# A nanobody against a Tail E family protein

The target was a Tail E family protein from [Enterobacter] lignolyticus: MTTYTDDVVTLDKPLKRGEQQIETITLLKPTAGTLRGVSLASVANAEVDALIKVLPRMTSPSLTEQEVAALELPDLVALAGKVVGFLSPMSAS

The starting binder was a nanobody: QVQLQESGGGLVQAGGSLRLTCALSERLSLNWQLGWFRQPPGKEREFVASLILLGDVTHYTDSVKGRFTISRDNAENTLYLQMNSLKTEDTAVYYCAARNWLDAILGGGTVYWGQGTQVTVSS

The predicted pose of the binder on its target:
């Protein structure tokens, strides 16, 4: 199906890994294990500390915490919106 | 209490376009998500599209992908649904909806509904 394109964020500022750049990040559907050690309320509030911990566990390529912490804010916000979308999709209403 | 009012429905020929507008009674914070639902004749209300204000993240039901676009104008407190390449099966009453996604996760969230606007696509 086409769900993986709906879960892709194109970064405004690509991340560098040596000579390569990461321009797009795919969000993976989280499970309870993805949120282990992180409060559900903190993720739901898009708290930065929570996002730094959770995004490495649900991104492809898998980001490091340092990479998440270094994102430009518009890019972090775009990723945060995808995470929130998994927590309470309006389509299930 | 947020109030929603749809407009822009009408009669259109298949292949045509229509733009629905949903006026919101107040500016909503980034903790909200907006959406469009539709109720075809004799069927239950079904999801069409949603927009999460945090990051302007959109989702669409498969049958409208590539044809419909959800968007908003923050300055005007307005949600839009641009409907292109309309088909007779798109005939329905269209509703806009709003929900605080944080409240929904915490076990309470109320969906606020508009009154609906009729879209009729003729062959």
């Amino acid at each position: 199906m086409t769900t993986y394109t709906d879960d892709v964020v194109t970064l405004d500022k690509p991340l560098k890994r040596g000579e390569q750049q990461i321009e797009t990040i795919t969000l993976l559907k989280p499970t309870a294990g993805t949120l282990r050690g992180v409060s559900l309320a903190s993720v739901a509030n898009a708290e930065v500390d929570a996002l730094i911990k959770v995004l490495p566990r649900m991104t492809s390529p898998s980001l490091t915490e340092q990479e998440v912490a270094a994102l430009e804010l518009p890019d972090l916000v775009a990723l945060a919106g995808k995470v929130v979308g998994f927590l309470s999709p309006m389509s299930a209403s | 209490q947020v109030q929603l009012q749809e407009s822009g429905g009408g009669l259109v020929q298949a292949g045509g376009s229509l733009r629905l507008t949903c006026a919101l009674s107040e500016r909503l914070s980034l903790n909200w998500q907006l959406g469009w639902f539709r109720q075809p004749p004799g069927k239950e209300r079904e999801f069409v599209a949603s927009l999460i204000l945090l990051g302007d993240v959109t989702h669409y039901t498969d049958s409208v992908k590539g044809r419909f676009t959800i968007s908003r104008d923050n300055a005007e407190n307005t949600l839009y649904l641009q409907m292109n390449s309309l088909k007779t099966e798109d005939t329905a009453v269209y509703y806009c909806a709003a929900r605080n996604w944080l409240d929904a996760i915490l076990g309470g969230g109320t969906v606020y509904w508009g009154q609906g606007t009729q879209v009729t696509v003729s062959s």

Residues are numbered sequentially along each chain, not by an antibody scheme. Every structure and binding effect described here was predicted by computation, not measured.

The site was largely helical and rich in small or nonpolar residues. The binder's CDR2 loop lay along target Val77 to Val84, while CDR3 reached target Leu40 to Asn45 and hydrogen-bonded around Ser88. Several binder side chains gathered around target Met90.

Step 1. Gln33Trp and Arg99Ile together were predicted to weaken binding, so the starting design remained the current lead. Both original residues had packed against target Met90, and Arg99 had hydrogen-bonded to target Ser88 and the Pro89 backbone. No reliable pose emerged, but isoleucine's side chain could not have supplied those bonds.

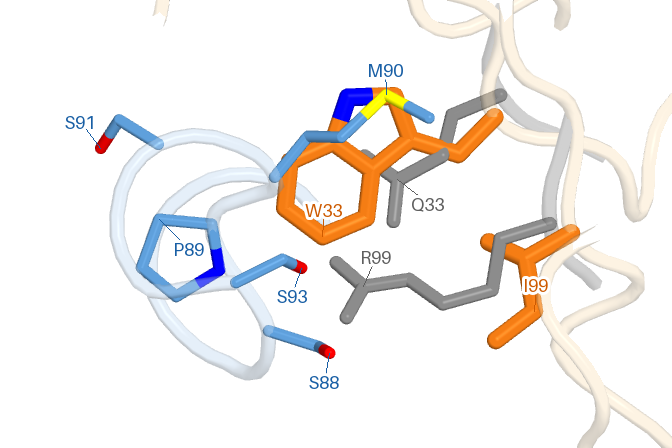
Gln33Trp and Arg99Ile are overlaid on the earlier pose near target Ser88, Pro89 and Met90, with old side chains gray, new ones orange and target residues blue. The close-ups each come from a single predicted structure, whose polar contacts are dashed; the text follows the consensus of the predictions, so the two can differ.

Step 2. Val57Tyr with Trp101Ile was expected to reduce affinity and was dropped. Val57 had rested on target Gly81 and Lys82, and Trp101 on target Ala44, Asn45 and Val84. The variant's placement was uncertain, leaving it unclear whether the added bulk or the lost ring mattered.

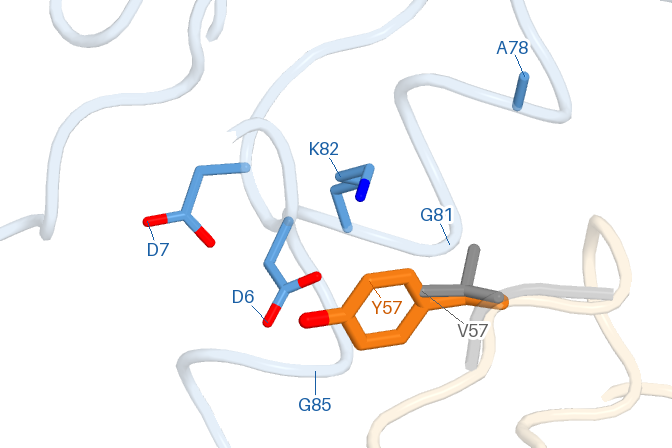
Val57Tyr is shown near target Gly81 and Lys82.

Step 3. Gly108Ser and Val111Leu were predicted to strengthen binding, and the variant became the current lead. Neither CDR3 position had made steady contact, and Ser108 still made none. The longer Leu111 just reached target Met90 and Ser93, while Trp101 lost target Asn45. These small shifts did not clearly explain the gain.

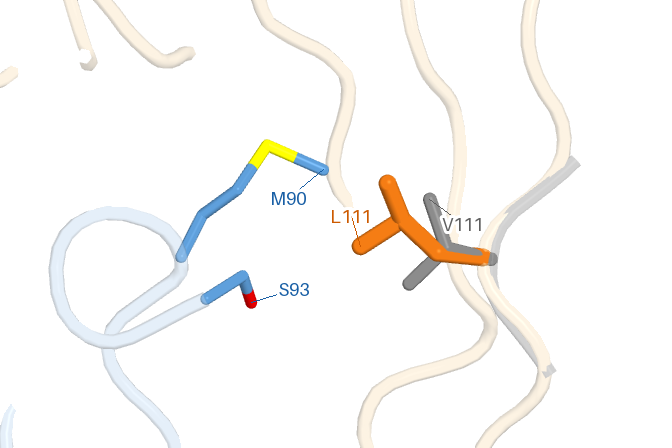
Val111Leu is shown beside target Met90 and Ser93.

Step 4. Ile52Leu plus Ala98Gly was predicted to weaken binding and was discarded. Ile52 had packed on target Val84, and Ala98 had grazed target Met90. No dependable pose was found; altered branching or a more flexible CDR3 base might have been responsible.

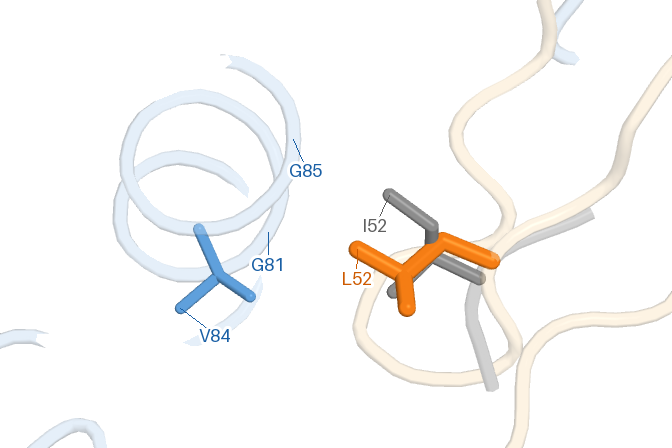
Ile52Leu is shown near target Gly81, Val84 and Gly85.

Step 5. Affinity was expected to fall with Leu34Ile, Leu54Ile and Arg99Asn, so the lead stood. Position 34 stayed marginal, and Ile54 only brushed target Ala80 and Gly81, where leucine had packed. The short Asn99 lost arginine's hydrogen bonds to target Ser88, Pro89 and Ser93, plausibly for lack of reach.

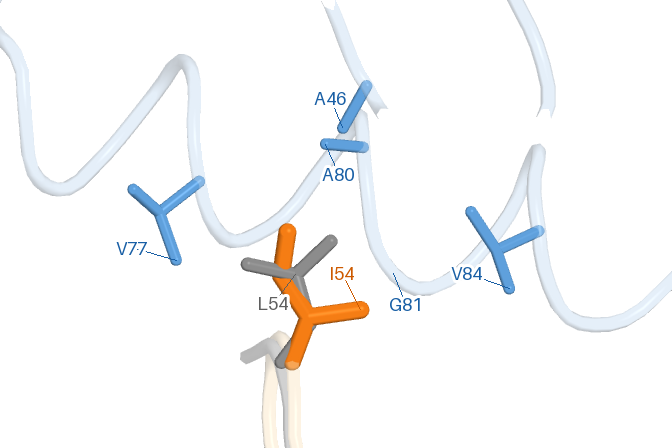
Leu54Ile is shown among target Val77, Ala80 and Gly81.

Step 6. Gln33Leu with Val57Ser was predicted to weaken binding greatly and was rejected. Gln33 had bonded to the backbone of target Ser88, which a leucine side chain cannot do, and serine offered less nonpolar surface to target Gly81 and Lys82. Without a trustworthy pose, both explanations remained tentative.

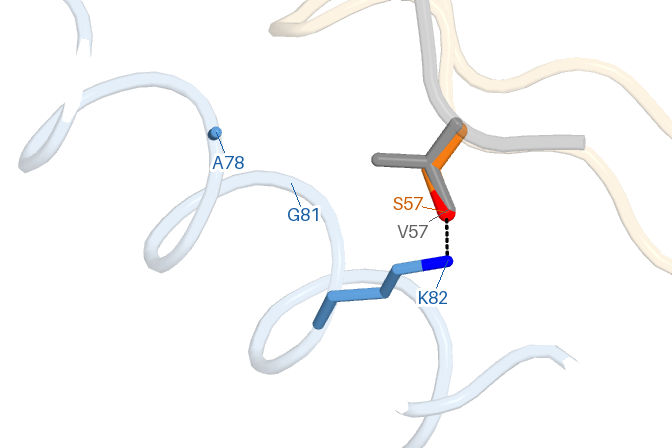
Val57Ser is shown near target Ala78, Gly81 and Lys82.

Step 7. Trp101Ile and Leu102Val were expected to enhance affinity greatly, giving a new lead. Ile101 kept target Val84 but released Ala44, Val102 still covered target Ala44 and Asn45, and binder Leu106 gained packing on target Leu40. Smaller side chains may have let CDR3 settle against the helices. Trp101Ile had also appeared in step 2, so its value could not be judged apart from its partners.

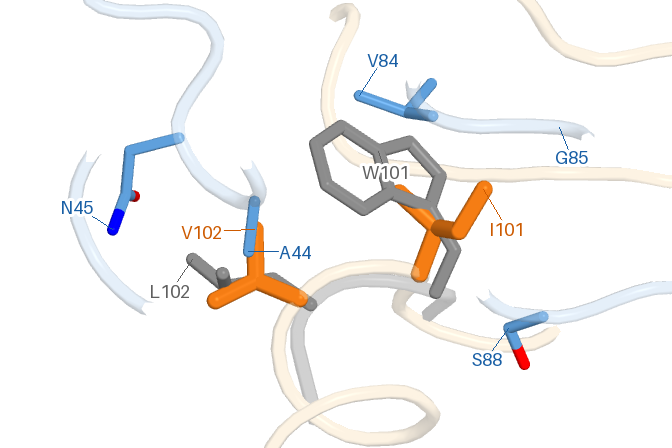
Trp101Ile and Leu102Val are shown against target Ala44, Asn45 and Val84.

Step 8. Ser50Thr, Val57Ser and Ile105Ala were predicted to weaken binding sharply and were not kept. Thr50 still met target Met90, and Ser57 added a hydrogen bond to target Lys82. However, Ile105 had spanned target Leu40, Ala44, Leu87 and Ser88, whereas alanine held only Leu87. Uncovering that largely hydrophobic patch was a likely cost.

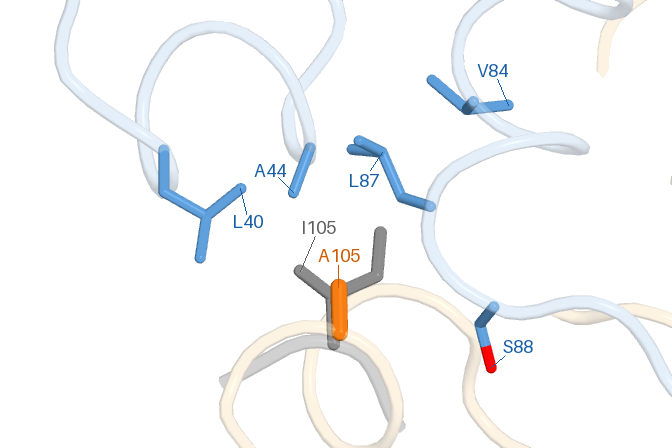
Ile105Ala is shown facing target Leu40, Ala44, Leu87 and Ser88.

Step 9. The replacements Ile52Leu and Val57Leu were expected to reduce affinity, leaving the lead unchanged. Leu52 packed more closely on target Gly81 and Val84, but Leu57 lost target Gly81, and binder Leu54 traded target Val77 for Val84. Even conservative changes seemed to disturb the fit of CDR2.

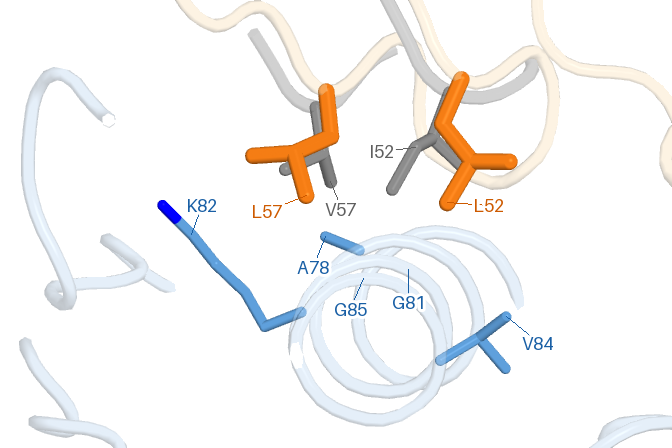
Val57Leu and Ile52Leu are shown along target Gly81, Lys82 and Val84.

Step 10. Predicted binding weakened substantially with Leu34Phe, Gly35Ile and Ala104Tyr, which were set aside. Tyr104 gained packing on target Pro89, but positions 34 and 35 lost their light touch on target Met90, and binder Gln33 and Ser50 stopped packing there too. The added bulk may have disrupted the methionine's seat.

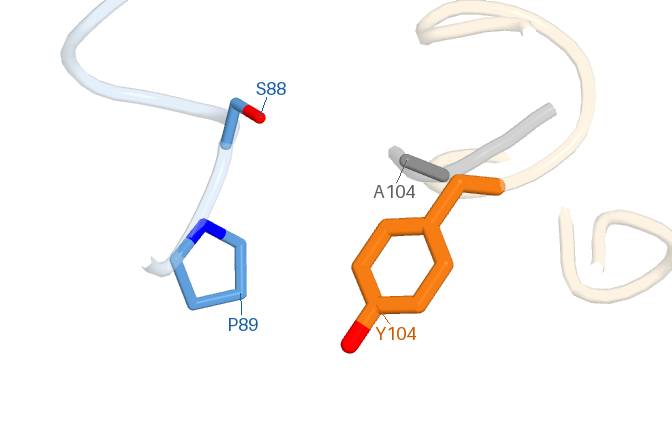
Ala104Tyr is shown beside target Ser88 and Pro89.

Step 11. His59Glu with Val102Trp was expected to reduce affinity markedly and was dropped. Glu59 gained a hydrogen bond to target Ser91, where histidine had only grazed target Tyr4. Trp102 kept target Asn45 but lost Ala44, suggesting that a large ring fitted this spot poorly.

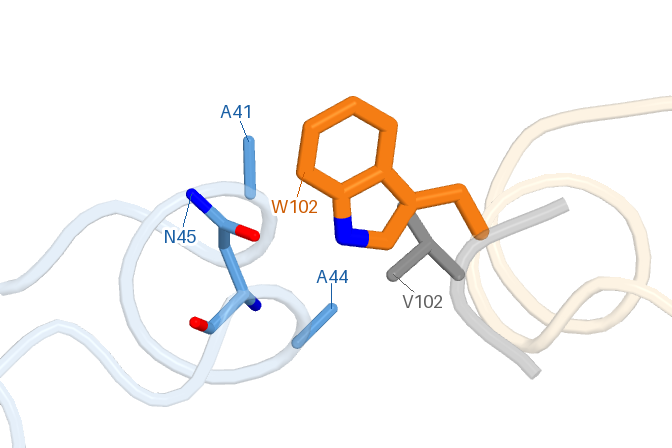
Val102Trp is shown near target Ala41, Ala44 and Asn45.

Step 12. Gln33Arg and Ile101Trp were predicted to weaken binding considerably, and the lead stayed. Arg33 bonded to the backbone of target Ser88, and Trp101 regained target Ala44. Meanwhile binder Arg99 lost its own bond to that backbone and its packing on target Met90, perhaps because the two arginines competed.

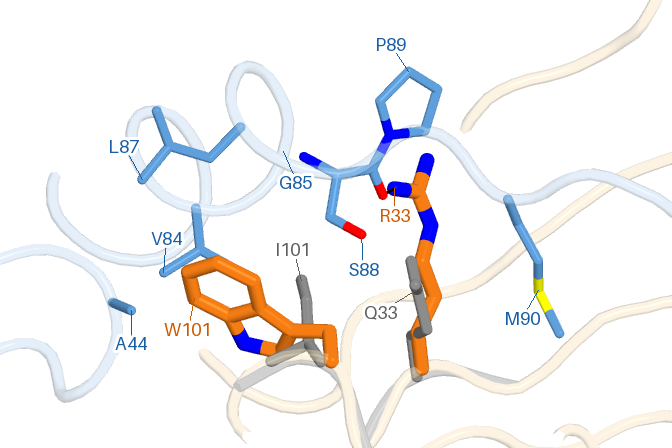
Gln33Arg and Ile101Trp are shown with target Ala44, Val84, Ser88 and Met90.

Step 13. A large drop in affinity was expected from Ser50Gly and Leu54Tyr, so neither was kept. Glycine gave up serine's contact with target Met90. Tyr54 reached target Ala46 but left Gly81, and binder Val102 lost target Asn45. The ring may have suited this shallow surface less well than leucine.

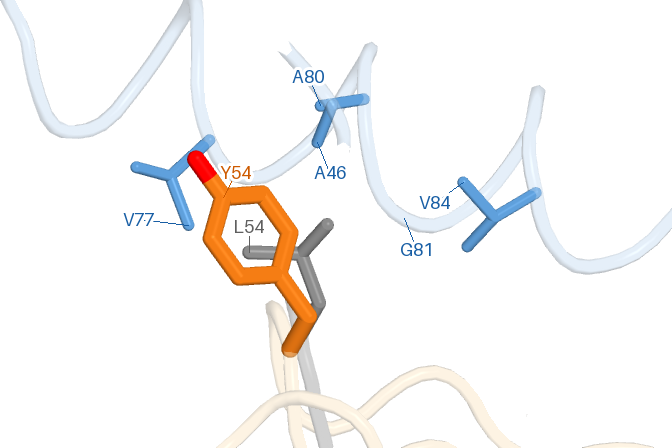
Leu54Tyr is shown among target Ala46, Val77, Ala80 and Gly81.

Step 14. Leu54Asp, Arg99Lys and Ala104Val were predicted to weaken binding severely and were discarded. No convincing pose resulted. Aspartate put a charge where leucine had covered nonpolar target Val77, Ala80 and Gly81, while lysine lacked arginine's capacity to bridge several oxygens. Either could have hurt; Ala104 had made little contact.

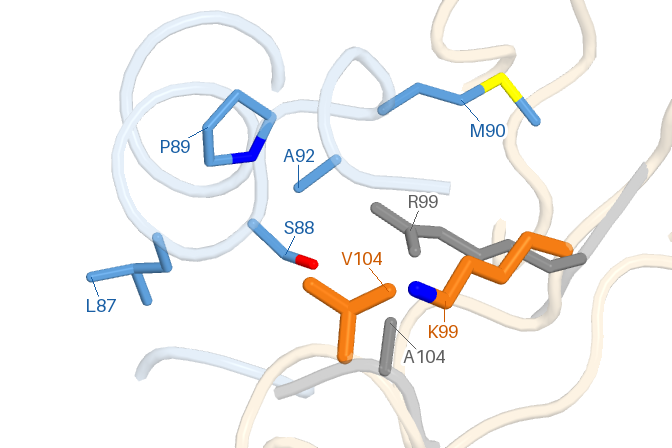
Arg99Lys and Ala104Val are overlaid on the earlier pose near target Ser88, Pro89 and Met90.

Step 15. Val57His, Ile101Val and Leu106Arg were expected to reduce affinity greatly and were rejected. His57 added a bond to the backbone of target Ala78, and Val101 kept target Val84. Leu106 had packed on target Leu40 and Ala41, but arginine scarcely reached Ala41, so lost hydrophobic cover probably contributed.

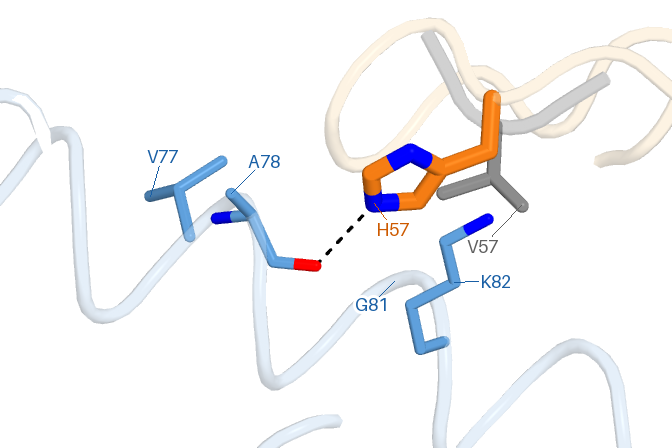
Val57His is shown beside target Ala78, Gly81 and Lys82.

Step 16. Leu34Phe, Ile101Phe and Ala104Asn were predicted to strengthen binding and were carried forward as the current lead. Phe34 remained peripheral, and Phe101 kept target Val84. Asn104 turned a faint contact with target Ser88 into a hydrogen bond, and binder Gln33 gained another, although Arg99 lost its bond to that residue's backbone. This polar network may have helped, but no replacement was tested alone.

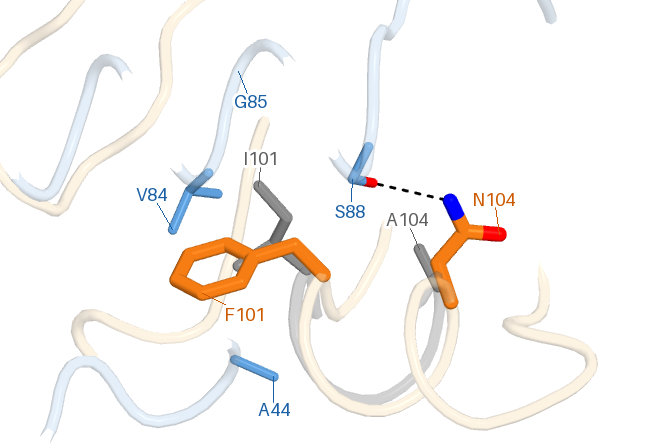
Ile101Phe and Ala104Asn are shown near target Val84 and Ser88.

Step 17. With Val57Gln and Ala97Tyr, binding was predicted to weaken sharply, and the lead held. The pose was unresolved. Glutamine removed the compact nonpolar group facing target Gly81 and Lys82, while Ala97 had made no steady contact, so tyrosine might have disturbed the nanobody itself.

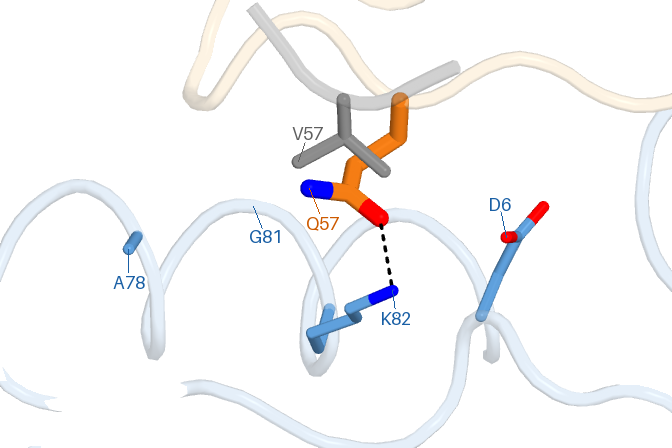
Val57Gln is shown near target Ala78, Gly81 and Lys82.

Step 18. Gly35Met plus Phe101Leu was expected to reduce affinity substantially and was dropped. Leu101 kept target Val84 and added Ser88. Met35, however, lost glycine's faint contact with target Met90, and binder Gln33 and Phe37 stopped packing there. As in step 10, filling position 35 may have crowded the methionine out.

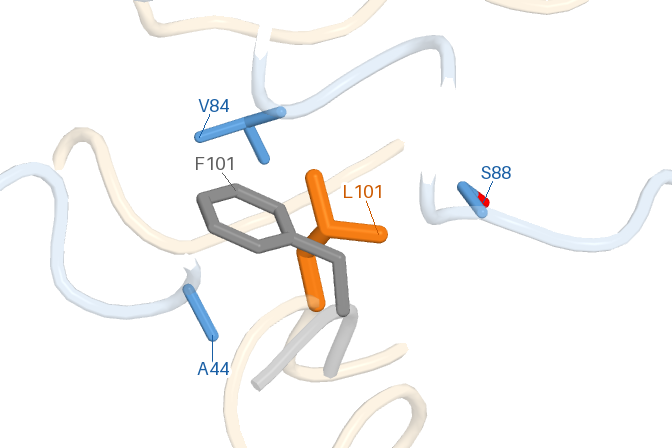
Phe101Leu is shown with target Ala44, Val84 and Ser88.

Step 19. Gln33Glu, Phe101Trp and Asn104Ala were predicted to weaken binding greatly and were not adopted. Trp101 still met target Val84, but positions 33 and 104 lost their hydrogen bonds to target Ser88. Binder Arg99 regained its bond to that residue's backbone, apparently too little to compensate.

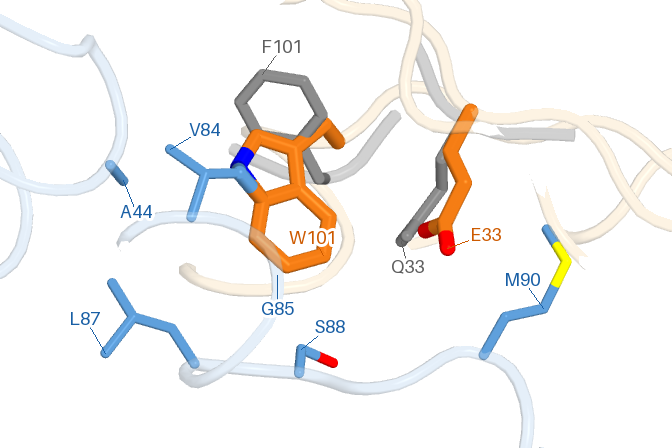
Phe101Trp and Gln33Glu are shown with target Val84, Ser88 and Met90.

The best design came from step 16. It carried Leu34Phe, Trp101Phe, Leu102Val, Ala104Asn, Gly108Ser and Val111Leu, had a confidently modelled interface, and was predicted to bind far more strongly than the start.

Its sequence was: QVQLQESGGGLVQAGGSLRLTCALSERLSLNWQFGWFRQPPGKEREFVASLILLGDVTHYTDSVKGRFTISRDNAENTLYLQMNSLKTEDTAVYYCAARNFVDNILGSGTLYWGQGTQVTVSS

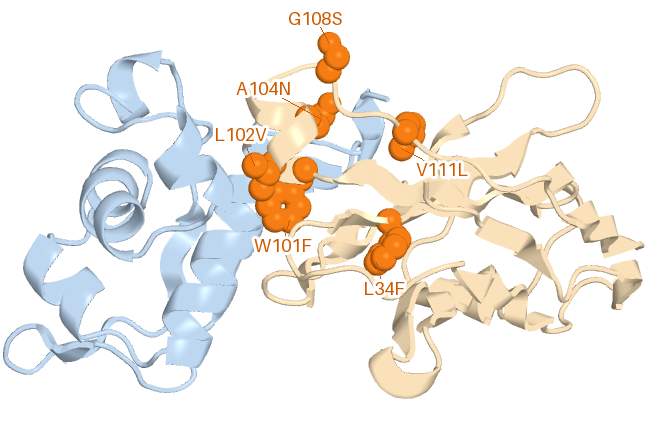
The final complex is shown with the target pale blue, the binder pale orange and the changed side chains as orange spheres.

Because replacements always came in groups, the lessons were inferences. The predictions favored enclosing target Met90 with binder Gln33, Phe37, Phe47, Ser50 and Leu111, while leaving Gly35 small. Beside it, they favored hydrogen-bond donors: binder Gln33 and Asn104 for target Ser88, and Arg99 for the target's Pro89 backbone and Ser93.

Along the helices, they favored well-fitted nonpolar side chains. Binder Ile52, Leu54 and Val57 covered target Val77 to Val84, with phenylalanine or isoleucine at binder position 101 also on Val84. Binder Val102, Ile105 and Leu106 covered the patch formed by target Leu40, Ala41, Ala44, Asn45 and Leu87. The predictions argued against replacing Gln33, Val57 or Arg99, shrinking Ile105, putting charges at binder positions 54 or 106, or placing tryptophan at 101 or 102. An extra hydrogen bond was no assurance of better predicted binding when hydrophobic packing was lost elsewhere.